Biochemist: What are we binding, and with what? The target is a cupredoxin domain-containing protein from Streptomyces, and the binder is an antibody Fv, one heavy-chain and one light-chain variable domain.
Target sequence: MALGATVALLLATACADGDNEPATSPSPTETGSITMEDFAFSPANPEVRPGEKITVANKDSAPHTVTATEGDAFDTGNISGGDSGTFTAPSQAGRYAFVCTLHPNMTGTLVVR
Starting design: VH: QVQLVQSGAEVKKPGSSVKVSCKASGGSFSDSLVSWVRQAPGQGLEWMGGILPILGMTNYAQKFQGRVTITADESTSTAYMELSSLRSEDTAVYYCARSPPGRNTGFAIWGQGTMVTVSS VL: DIQMTQSPSTLSASVGDRVTITCRASRDIYGTLAWYQQKPGKAPKLLIYLAKKLQSGVPSRFSGSGSGTEFTLTISSLQPDDFATYYCQQSFDPYPYTFGGGTKVEIK

This is the structural model for those sequences.
């Protein structure tokens, strides 16, 4: 926490950021990430915590989605090529299949635990 | 390593149906699209339809809509293609093919082909 | 349906020649193009996927290029094993997937 000591009274000696940083402070909720590249999800089976915000980066030029296959649990909608989007992991632990609805053999499984 | 083994050649009369099987072995089955592609003698390749077994999702080329049914049995790792109301123009080699699991990149794995001959 | 137009339909070449086959899509397919080799009586064999990526086990004399609607398969130095028919295929729109009409590469 390089800045914590200097402006720590403003930033949270009591700490919101838990640790650090504009931008980066670890909190109990981690930001998971999924990359879409070469018409595939990486990782294909991401492991996340309940309620975690997940960042999805589209490195292809084609649009893609991250869409749960059941129950409307999550759906990023179209993420244009080169853009990023987010979704929130379900609050209930479990395994949630997802797909790109534009390319349905592009699949993965979100593991919430 | 996934391999696809198809059922044997068939000779059929016009108006009948044929059901071709495609058994996968040596890897996962449910998480990759299984496609059916045919090739008439001396002709090119024609995609007919496919199934993604984990989702139960089927898609058919419009040309075959209403005549083709594609199914999968996960317990035996086998996909099936049934073509009804056969005509002489349906004489072809029928292939099953798969992409790598969870990717939309092309058909890396092909069955050996099943010759279906429709003749009176 | 996305139409895939392949040219030439037939090509005569000698061992050692540089061979170029082209494929045009009727719309942008975002590089989701595959190339296959097929020999008589055999299933097609994947050579190139995503326009430019060499499938495992395919000799490096095969290469793919192109983007948007125009794609090329190149064989840098034709070998005896390369006399075959070649097909392109788009995998952008699976409703339906479509193939080019094929290019037969024959010995001169």
């Amino acid at each position: 926490m390089a800045l914590g000591a200097t402006v720590a009274l403003l930033l949270a000696t009591a700490c919101a950021d838990g640790d650090n940083e504009p931008a980066t402070s670890p909190s109990p909720t981690e930001t998971g990430s999924i990359t879409m590249e070469d018409f595939a999800f990486s990782p294909a089976n991401p492991e996340v915590r309940p309620g975690e915000k997940i960042t999805v980066a589209n490195k292809d030029s084609a649009p893609h989605t991250v869409t749960a296959t059941e129950g409307d649990a999550f759906d990023t909608g179209n993420i244009s090529g080169g853009d990023s989007g987010t979704f929130t992991a379900p609050s209930q632990a479990g395994r949630y299949a997802f797909v790109c609805t534009l390319h349905p053999n592009m699949t993965g499984t979100l593991v919430v635990r | 390593q996934v391999q696809l083994v198809q059922s044997g050649a068939e000779v059929k009369k016009p108006g009948s149906s044929v059901k071709v099987s495609c058994k996968a072995s040596g890897g996962s089955f449910s998480d990759s699209l299984v496609s059916w592609v045919r090739q008439a003698p001396g002709q090119g390749l024609e995609w007919m339809g496919g199934i993604l077994p984990i989702l139960g999702m089927t898609n058919y080329a419009q040309k075959f809509q209403g005549r083709v049914t594609i199914t999968a049995d996960e317990s035996t790792s086998t996909a099936y293609m049934e073509l009804s109301s056969l005509r002489s123009e349906d004489t072809a080699v029928y292939y099953c093919a798969r992409s790598p699991p969870g990717r939309n990149t092309g058909f890396a794995i092909w069955g050996q082909g099943t010759m279906v001959t429709v003749s009176s | 349906d996305i139409q895939m137009t392949q040219s030439p339909s037939t090509l005569s070449a000698s061992v050692g020649d540089r061979v170029t086959i082209t494929c045009r899509a009727s719309r942008d397919i975002y590089g989701t193009l595959a190339w296959y080799q097929q020999k008589p009586g055999k299933a097609p064999k994947l050579l190139i996927y995503l326009a430019k990526k060499l499938q495992s086990g395919v000799p490096s004399r095969f290469s793919g290029s192109g983007s948007g609607t125009e794609f090329t398969l190149t064989i840098s130095s034709l070998q005896p094993d390369d006399f075959a028919t070649y097909y392109c295929q788009q995998s952008f729109d699976p409703y339906p997937y479509t193939f080019g009409g094929g290019t037969k590469v024959e010995i001169k």

Structural biologist: Cupredoxins are small, strand-rich domains, many of which bind copper. The site here combines strand residues (Ala40, Ala97, Val99 and Thr107 to Thr109) with loop residues: Asp38, Phe39, Ser61 to Pro63, Thr69 and Leu102 to Met106. It is mostly apolar and small, with a few polar groups and one acid, Asp38. Residues are counted straight along each chain, not by an antibody scheme. The structures and the binding outcomes all come from computation; nobody has measured them.

Biochemist: The first trial edits the starting design at three loop positions: leucine in place of heavy-chain Gly102, asparagine in place of heavy-chain Thr105, and valine in place of light-chain Pro94. What happens?

Structural biologist: Predicted affinity is much lower, so the starting design remains the running best. Before the edits, Gly102 lies lightly against target Phe39, Ala40, Asn105, Met106 and Thr107, Thr105 grazes Asp38, and light-chain Pro94 rests on target Pro104. Afterwards the model can't place the three new residues reliably. Leucine may be too bulky for glycine's crowded spot, but the trial can't separate the three edits.

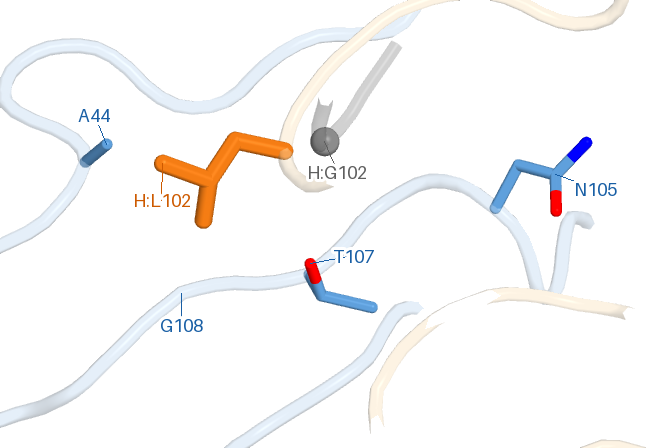
Heavy-chain leucine in place of Gly102, with the old side chain gray, the new one orange, and target residues Ala44, Asn105, Thr107 and Gly108 blue. Dashes in these pictures mark polar contacts in a single prediction; a bond that most other predictions lack is treated as absent in the text.

Biochemist: Next, a single edit in the second heavy-chain loop: leucine in place of Ile54.

Structural biologist: The calculation sees essentially no change, and the edit is not carried forward. Neither side chain holds a lasting contact with the target in this pose. Two apolar side chains of equal size are being swapped, so a flat result is unsurprising.

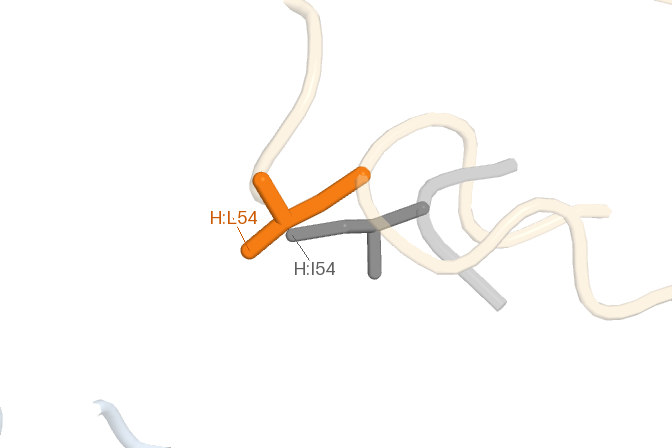
Heavy-chain leucine in place of Ile54, with no target residue close enough to be drawn.

Biochemist: Now the second light-chain loop, with valine in place of Leu50.

Structural biologist: This one is strongly disfavored by the calculation, and Leu50 stays. Leucine sits against target Asp38 and Phe39, while the valine version has no dependable pose. Valine is shorter, so it probably fills that contact less well.

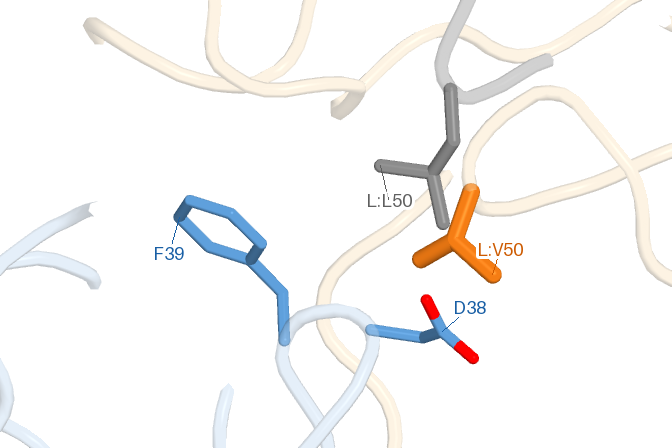
Light-chain valine in place of Leu50, near target residues Asp38 and Phe39.

Biochemist: What about a larger side chain there? This trial puts phenylalanine in place of light-chain Leu50, along with glycine in place of heavy-chain Ser99 and phenylalanine in place of light-chain Tyr97.

Structural biologist: The trio is expected to reduce affinity, and the running best stands. Ser99 and Tyr97 both touch target Asn105 lightly, and Leu50 keeps its place on Asp38 and Phe39. None of the replacements is modelled with confidence. Glycine and phenylalanine each give up a hydroxyl near a polar asparagine, which may contribute, though the blame can't be divided.

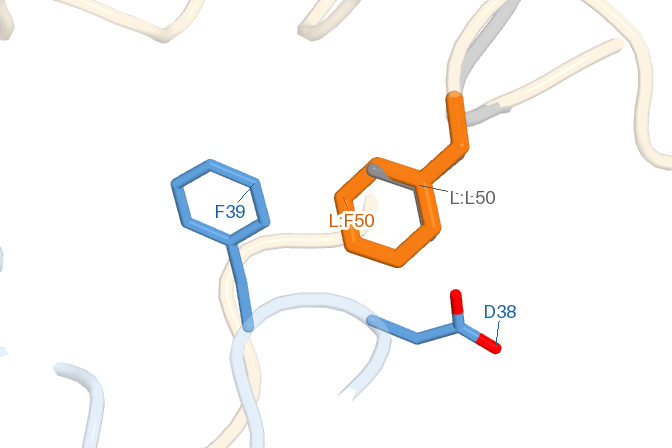
Light-chain phenylalanine in place of Leu50, laid onto the earlier design's pose, near target residues Asp38 and Phe39.

Biochemist: Back to the second heavy-chain loop: alanine in place of Thr58, on its own.

Structural biologist: By the score it is level with the running best, which is kept as it was. Threonine has no stable target contact and neither does alanine, so trimming the side chain costs nothing visible.

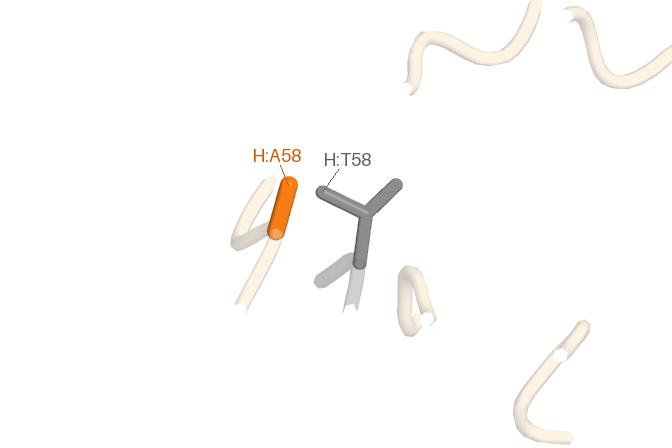
Heavy-chain alanine in place of Thr58, with no target residue close enough to be drawn.

Biochemist: The next trial makes three edits: leucine in place of heavy-chain Asn104, asparagine in place of light-chain Tyr30, and isoleucine in place of light-chain Thr32.

Structural biologist: The combination is predicted to impair binding severely, and none of it is kept. Asn104 covers target Phe39 and pairs with it backbone to backbone. Thr32 also leans on Phe39, while Tyr30 lies over Ser61 and Ala62. With all three replaced, the model loses a credible arrangement. Tyr30 gives up its broad aromatic ring and Asn104 its polar amide, and either loss could matter.

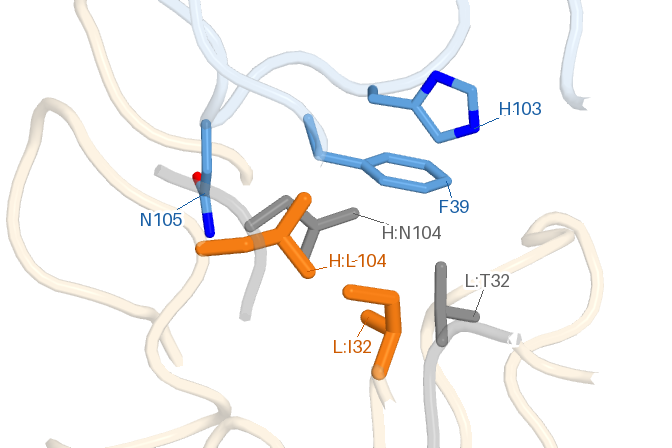
Heavy-chain leucine in place of Asn104 and light-chain isoleucine in place of Thr32, near target residues Phe39, His103 and Asn105.

Biochemist: Then phenylalanine in place of heavy-chain Leu55, valine in place of heavy-chain Met57, and glutamine in place of light-chain Tyr30.

Structural biologist: Inferior by the score, though not as drastically, so the starting design is still the one to beat. Leu55 contacts target Thr69, Met57 only brushes Pro104, and Tyr30 covers Ser61 and Ala62. The new residues have no reliable positions. Glutamine, like the earlier asparagine, lacks the tyrosine ring, which may weaken that patch, but no edit is isolated here.

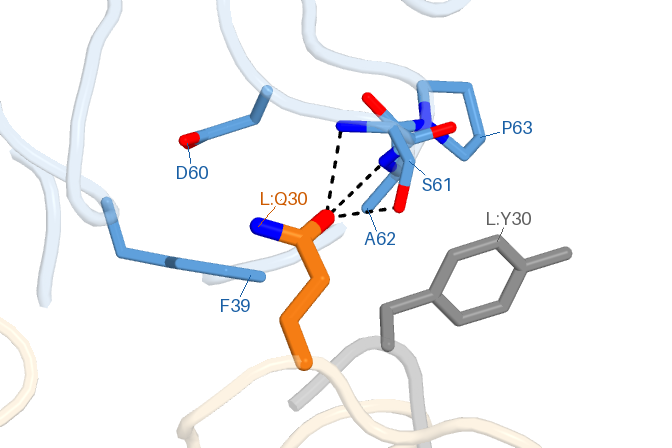
Light-chain glutamine in place of Tyr30, near target residues Phe39, Asp60, Ser61, Ala62 and Pro63.

Biochemist: Now the first heavy-chain loop: leucine in place of Asp31.

Structural biologist: Predicted affinity is higher, and this design becomes the running best. Asp31 has only a glancing contact with target Thr107; Leu31 settles firmly against it. Elsewhere, heavy-chain Leu52 gains contact with Pro104, while Arg103 loses its contact with Ala40. A likely reason is that an apolar side chain suits this spot better than a charged one that has no partner there.

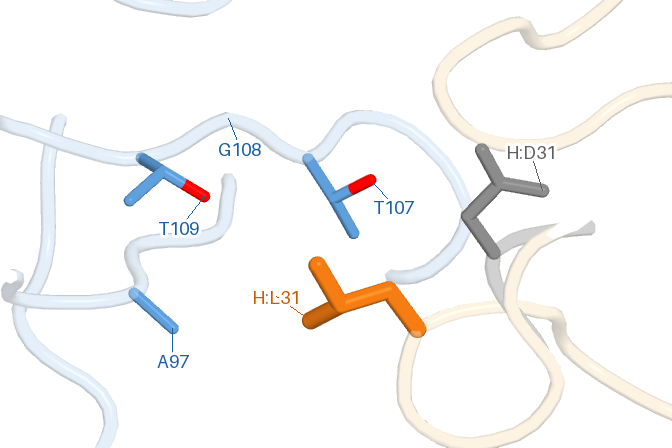
Heavy-chain leucine in place of Asp31, near target residues Ala97, Thr107, Gly108 and Thr109.

Biochemist: With Leu31 in place, the following trial puts proline in place of heavy-chain Asn104.

Structural biologist: The calculation disfavors it heavily, and Asn104 is retained. That asparagine now lies against both Phe39 and Asn105 of the target and keeps its backbone pairing with Phe39. The proline version has no trustworthy pose. Like the leucine tried earlier, proline lacks the polar amide, which may be part of what this position needs.

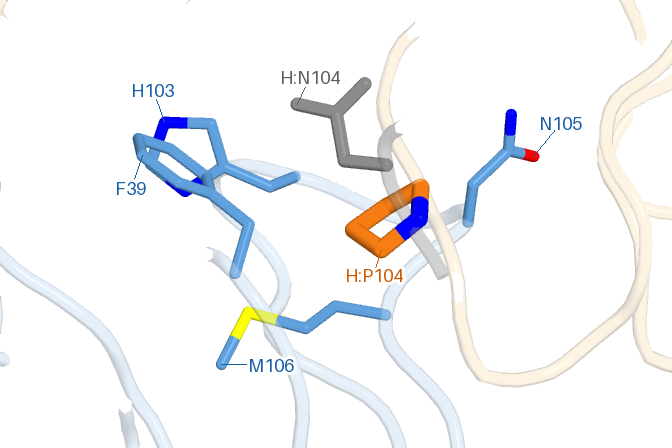
Heavy-chain proline in place of Asn104, near target residues Phe39, His103, Asn105 and Met106.

Biochemist: Next come three heavy-chain edits together: arginine in place of Met57, alanine in place of Thr58, and arginine in place of Pro100.

Structural biologist: Together they are expected to enhance affinity by a wide margin, and all three are carried forward with Leu31. Yet none of the new side chains holds a lasting contact with the target, and Met57's contact with Pro104 is gone. Around them, Ile54 reaches Thr69, Arg103 regains Ala40, and light-chain Phe92 meets Phe39. Heavy-chain Leu52 and light-chain Tyr95 both lose Pro104, and Arg103 loses one of its backbone hydrogen bonds to Asn105.

Biochemist: So which edit is responsible?

Structural biologist: The trial can't say. Alanine at 58 was neutral alone in the starting design, which points toward the arginines without proving it. The target chain has more acidic than basic residues, so added positive charge may help at a distance.

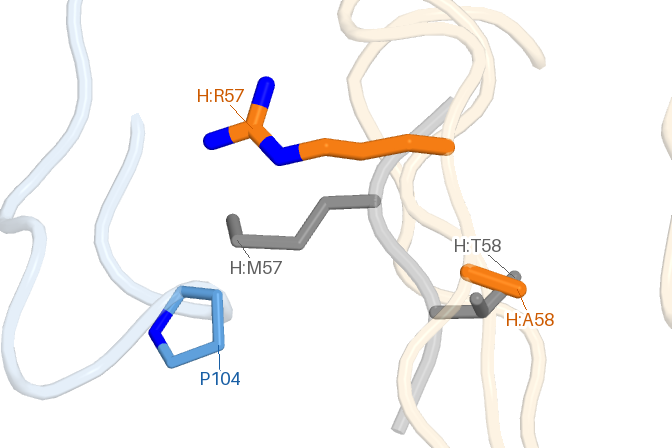
Heavy-chain arginine in place of Met57 and alanine in place of Thr58, near target residue Pro104.

Biochemist: On that new running best, tyrosine replaces light-chain Phe92 in the third loop.

Structural biologist: It is superior by the score, and Tyr92 joins the running best. Both side chains contact target Phe39 and His103, so the listed contacts don't explain the gain. Tyrosine keeps the aromatic ring and adds a hydroxyl, which may suit the partly polar surroundings.

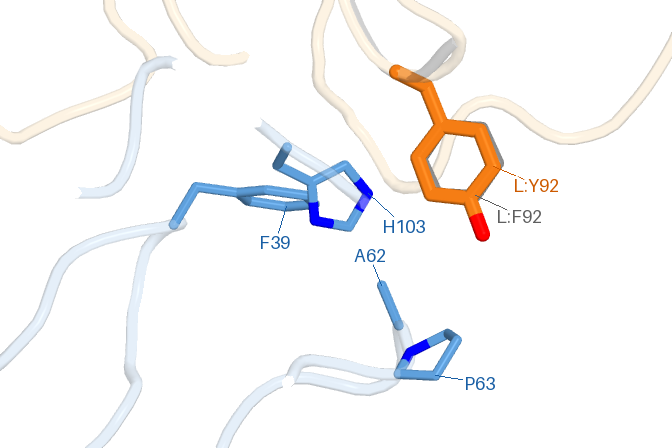
Light-chain tyrosine in place of Phe92, near target residues Phe39, Ala62, Pro63 and His103.

Biochemist: Does the charge at heavy-chain position 103 need to be an arginine? This trial puts lysine in place of Arg103.

Structural biologist: Predicted binding is about equal, so Arg103 stays. Lysine keeps the backbone pairing with target Asn105 but drops the contact with Ala40, and light-chain Lys53 loses some packing against Asp38. Both side chains are long and positively charged, which may be why the swap is tolerated.

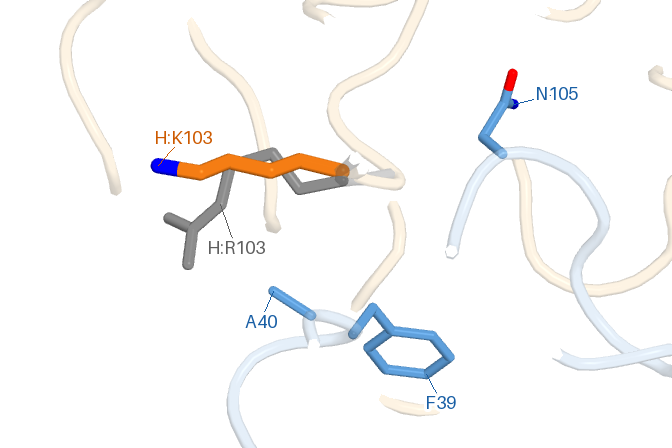
Heavy-chain lysine in place of Arg103, near target residues Phe39, Ala40 and Asn105.

Biochemist: Then arginine in place of heavy-chain Ser99.

Structural biologist: A steep drop in predicted affinity, so the edit is left out. In the running best, Ser99 hydrogen-bonds to target Asn105 and nestles against it. With arginine, the model offers no dependable pose. The much larger side chain probably doesn't fit where the small serine does.

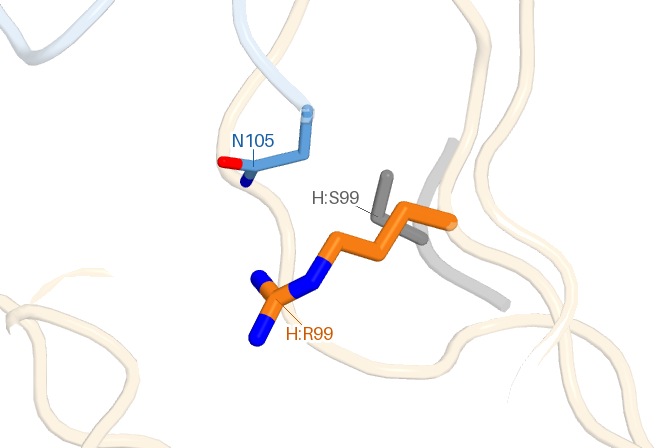
Heavy-chain arginine in place of Ser99, near target residue Asn105.

Biochemist: Three more together: isoleucine in place of heavy-chain Arg103, leucine in place of light-chain Tyr95, and tryptophan in place of light-chain Tyr97.

Structural biologist: This set is predicted to impair binding, and the running best is unchanged. Ile103 loses both the Ala40 contact and the backbone pairing with Asn105. Tyr95's faint touch on Pro104 disappears, and Trp97 lies against Asn105 where Tyr97 had hydrogen-bonded to it. Ser99 loses its hydrogen bond to Asn105 as well, and Ile54 leaves Thr69. Asn104 trades its backbone pairing with Phe39 for other hydrogen bonds, and Leu52 gains Thr107. Lost polar contacts at Asn105 may explain the decline, though the edits can't be ranked.

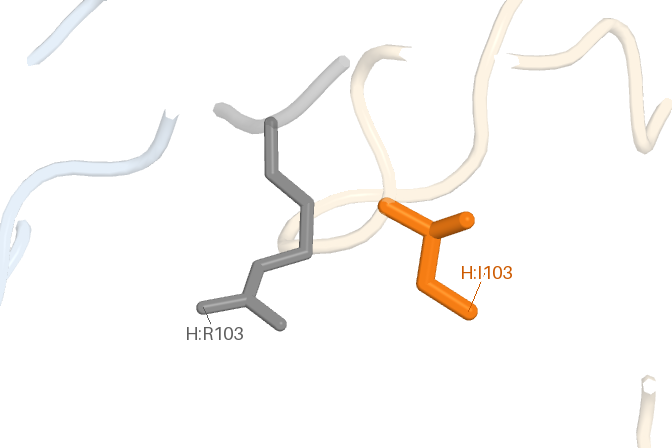
Heavy-chain isoleucine in place of Arg103, with the old binder laid onto the new pose and no target residue close enough to be drawn.

Biochemist: And tyrosine in place of heavy-chain Leu55?

Structural biologist: It is disfavored by the calculation, and Leu55 stays. Tyrosine still rests on target Thr69, just as leucine does, so the contacts alone don't account for the result. Its greater bulk may be harder to accommodate.

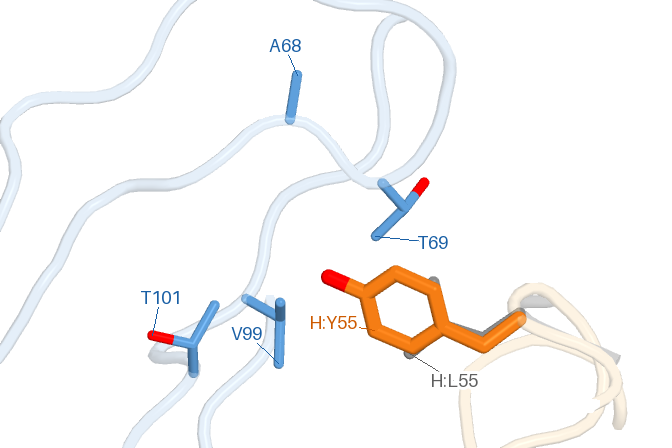
Heavy-chain tyrosine in place of Leu55, near target residues Ala68, Thr69, Val99 and Thr101.

Biochemist: That closes the trials. Which design comes out on top?

Structural biologist: The one with heavy-chain Leu31, Arg57, Ala58 and Arg100 plus light-chain Tyr92. Its predicted affinity is far above the starting design's, and its interface is modelled with confidence.
Final design: VH: QVQLVQSGAEVKKPGSSVKVSCKASGGSFSLSLVSWVRQAPGQGLEWMGGILPILGRANYAQKFQGRVTITADESTSTAYMELSSLRSEDTAVYYCARSRPGRNTGFAIWGQGTMVTVSS VL: DIQMTQSPSTLSASVGDRVTITCRASRDIYGTLAWYQQKPGKAPKLLIYLAKKLQSGVPSRFSGSGSGTEFTLTISSLQPDDFATYYCQQSYDPYPYTFGGGTKVEIK

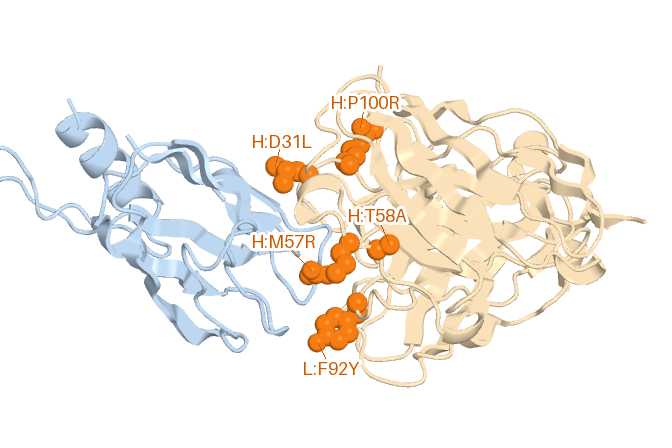
The whole final complex, with the target pale blue, the binder pale orange, and the side chains that differ from the start shown as orange spheres.

Biochemist: What, then, does this target want from a binder?

Structural biologist: On the heavy chain, the predictions favor an apolar side chain at 31, against Ala97 and Thr107, and leucine rather than tyrosine at 55, beside Thr69. They favor a small serine at 99, not arginine, to hydrogen-bond with Asn105. Position 103 accepts arginine or lysine, and Asn104 is best left alone. Arginines at 57 and 100 came with a large gain, but their separate shares are unknown.

On the light chain, Leu50 is preferred over valine, and Tyr92 over phenylalanine, next to Phe39 and His103. Lys53 forms a salt bridge with Asp38 and was never edited. Tyr30, Thr32, Pro94 and Tyr97 all make contacts worth keeping, although their replacements were tried only in groups. The same doubt covers heavy-chain Gly102. What the predictions advise against is bulk at Ser99 and any loss of the Asn104 contacts with Phe39.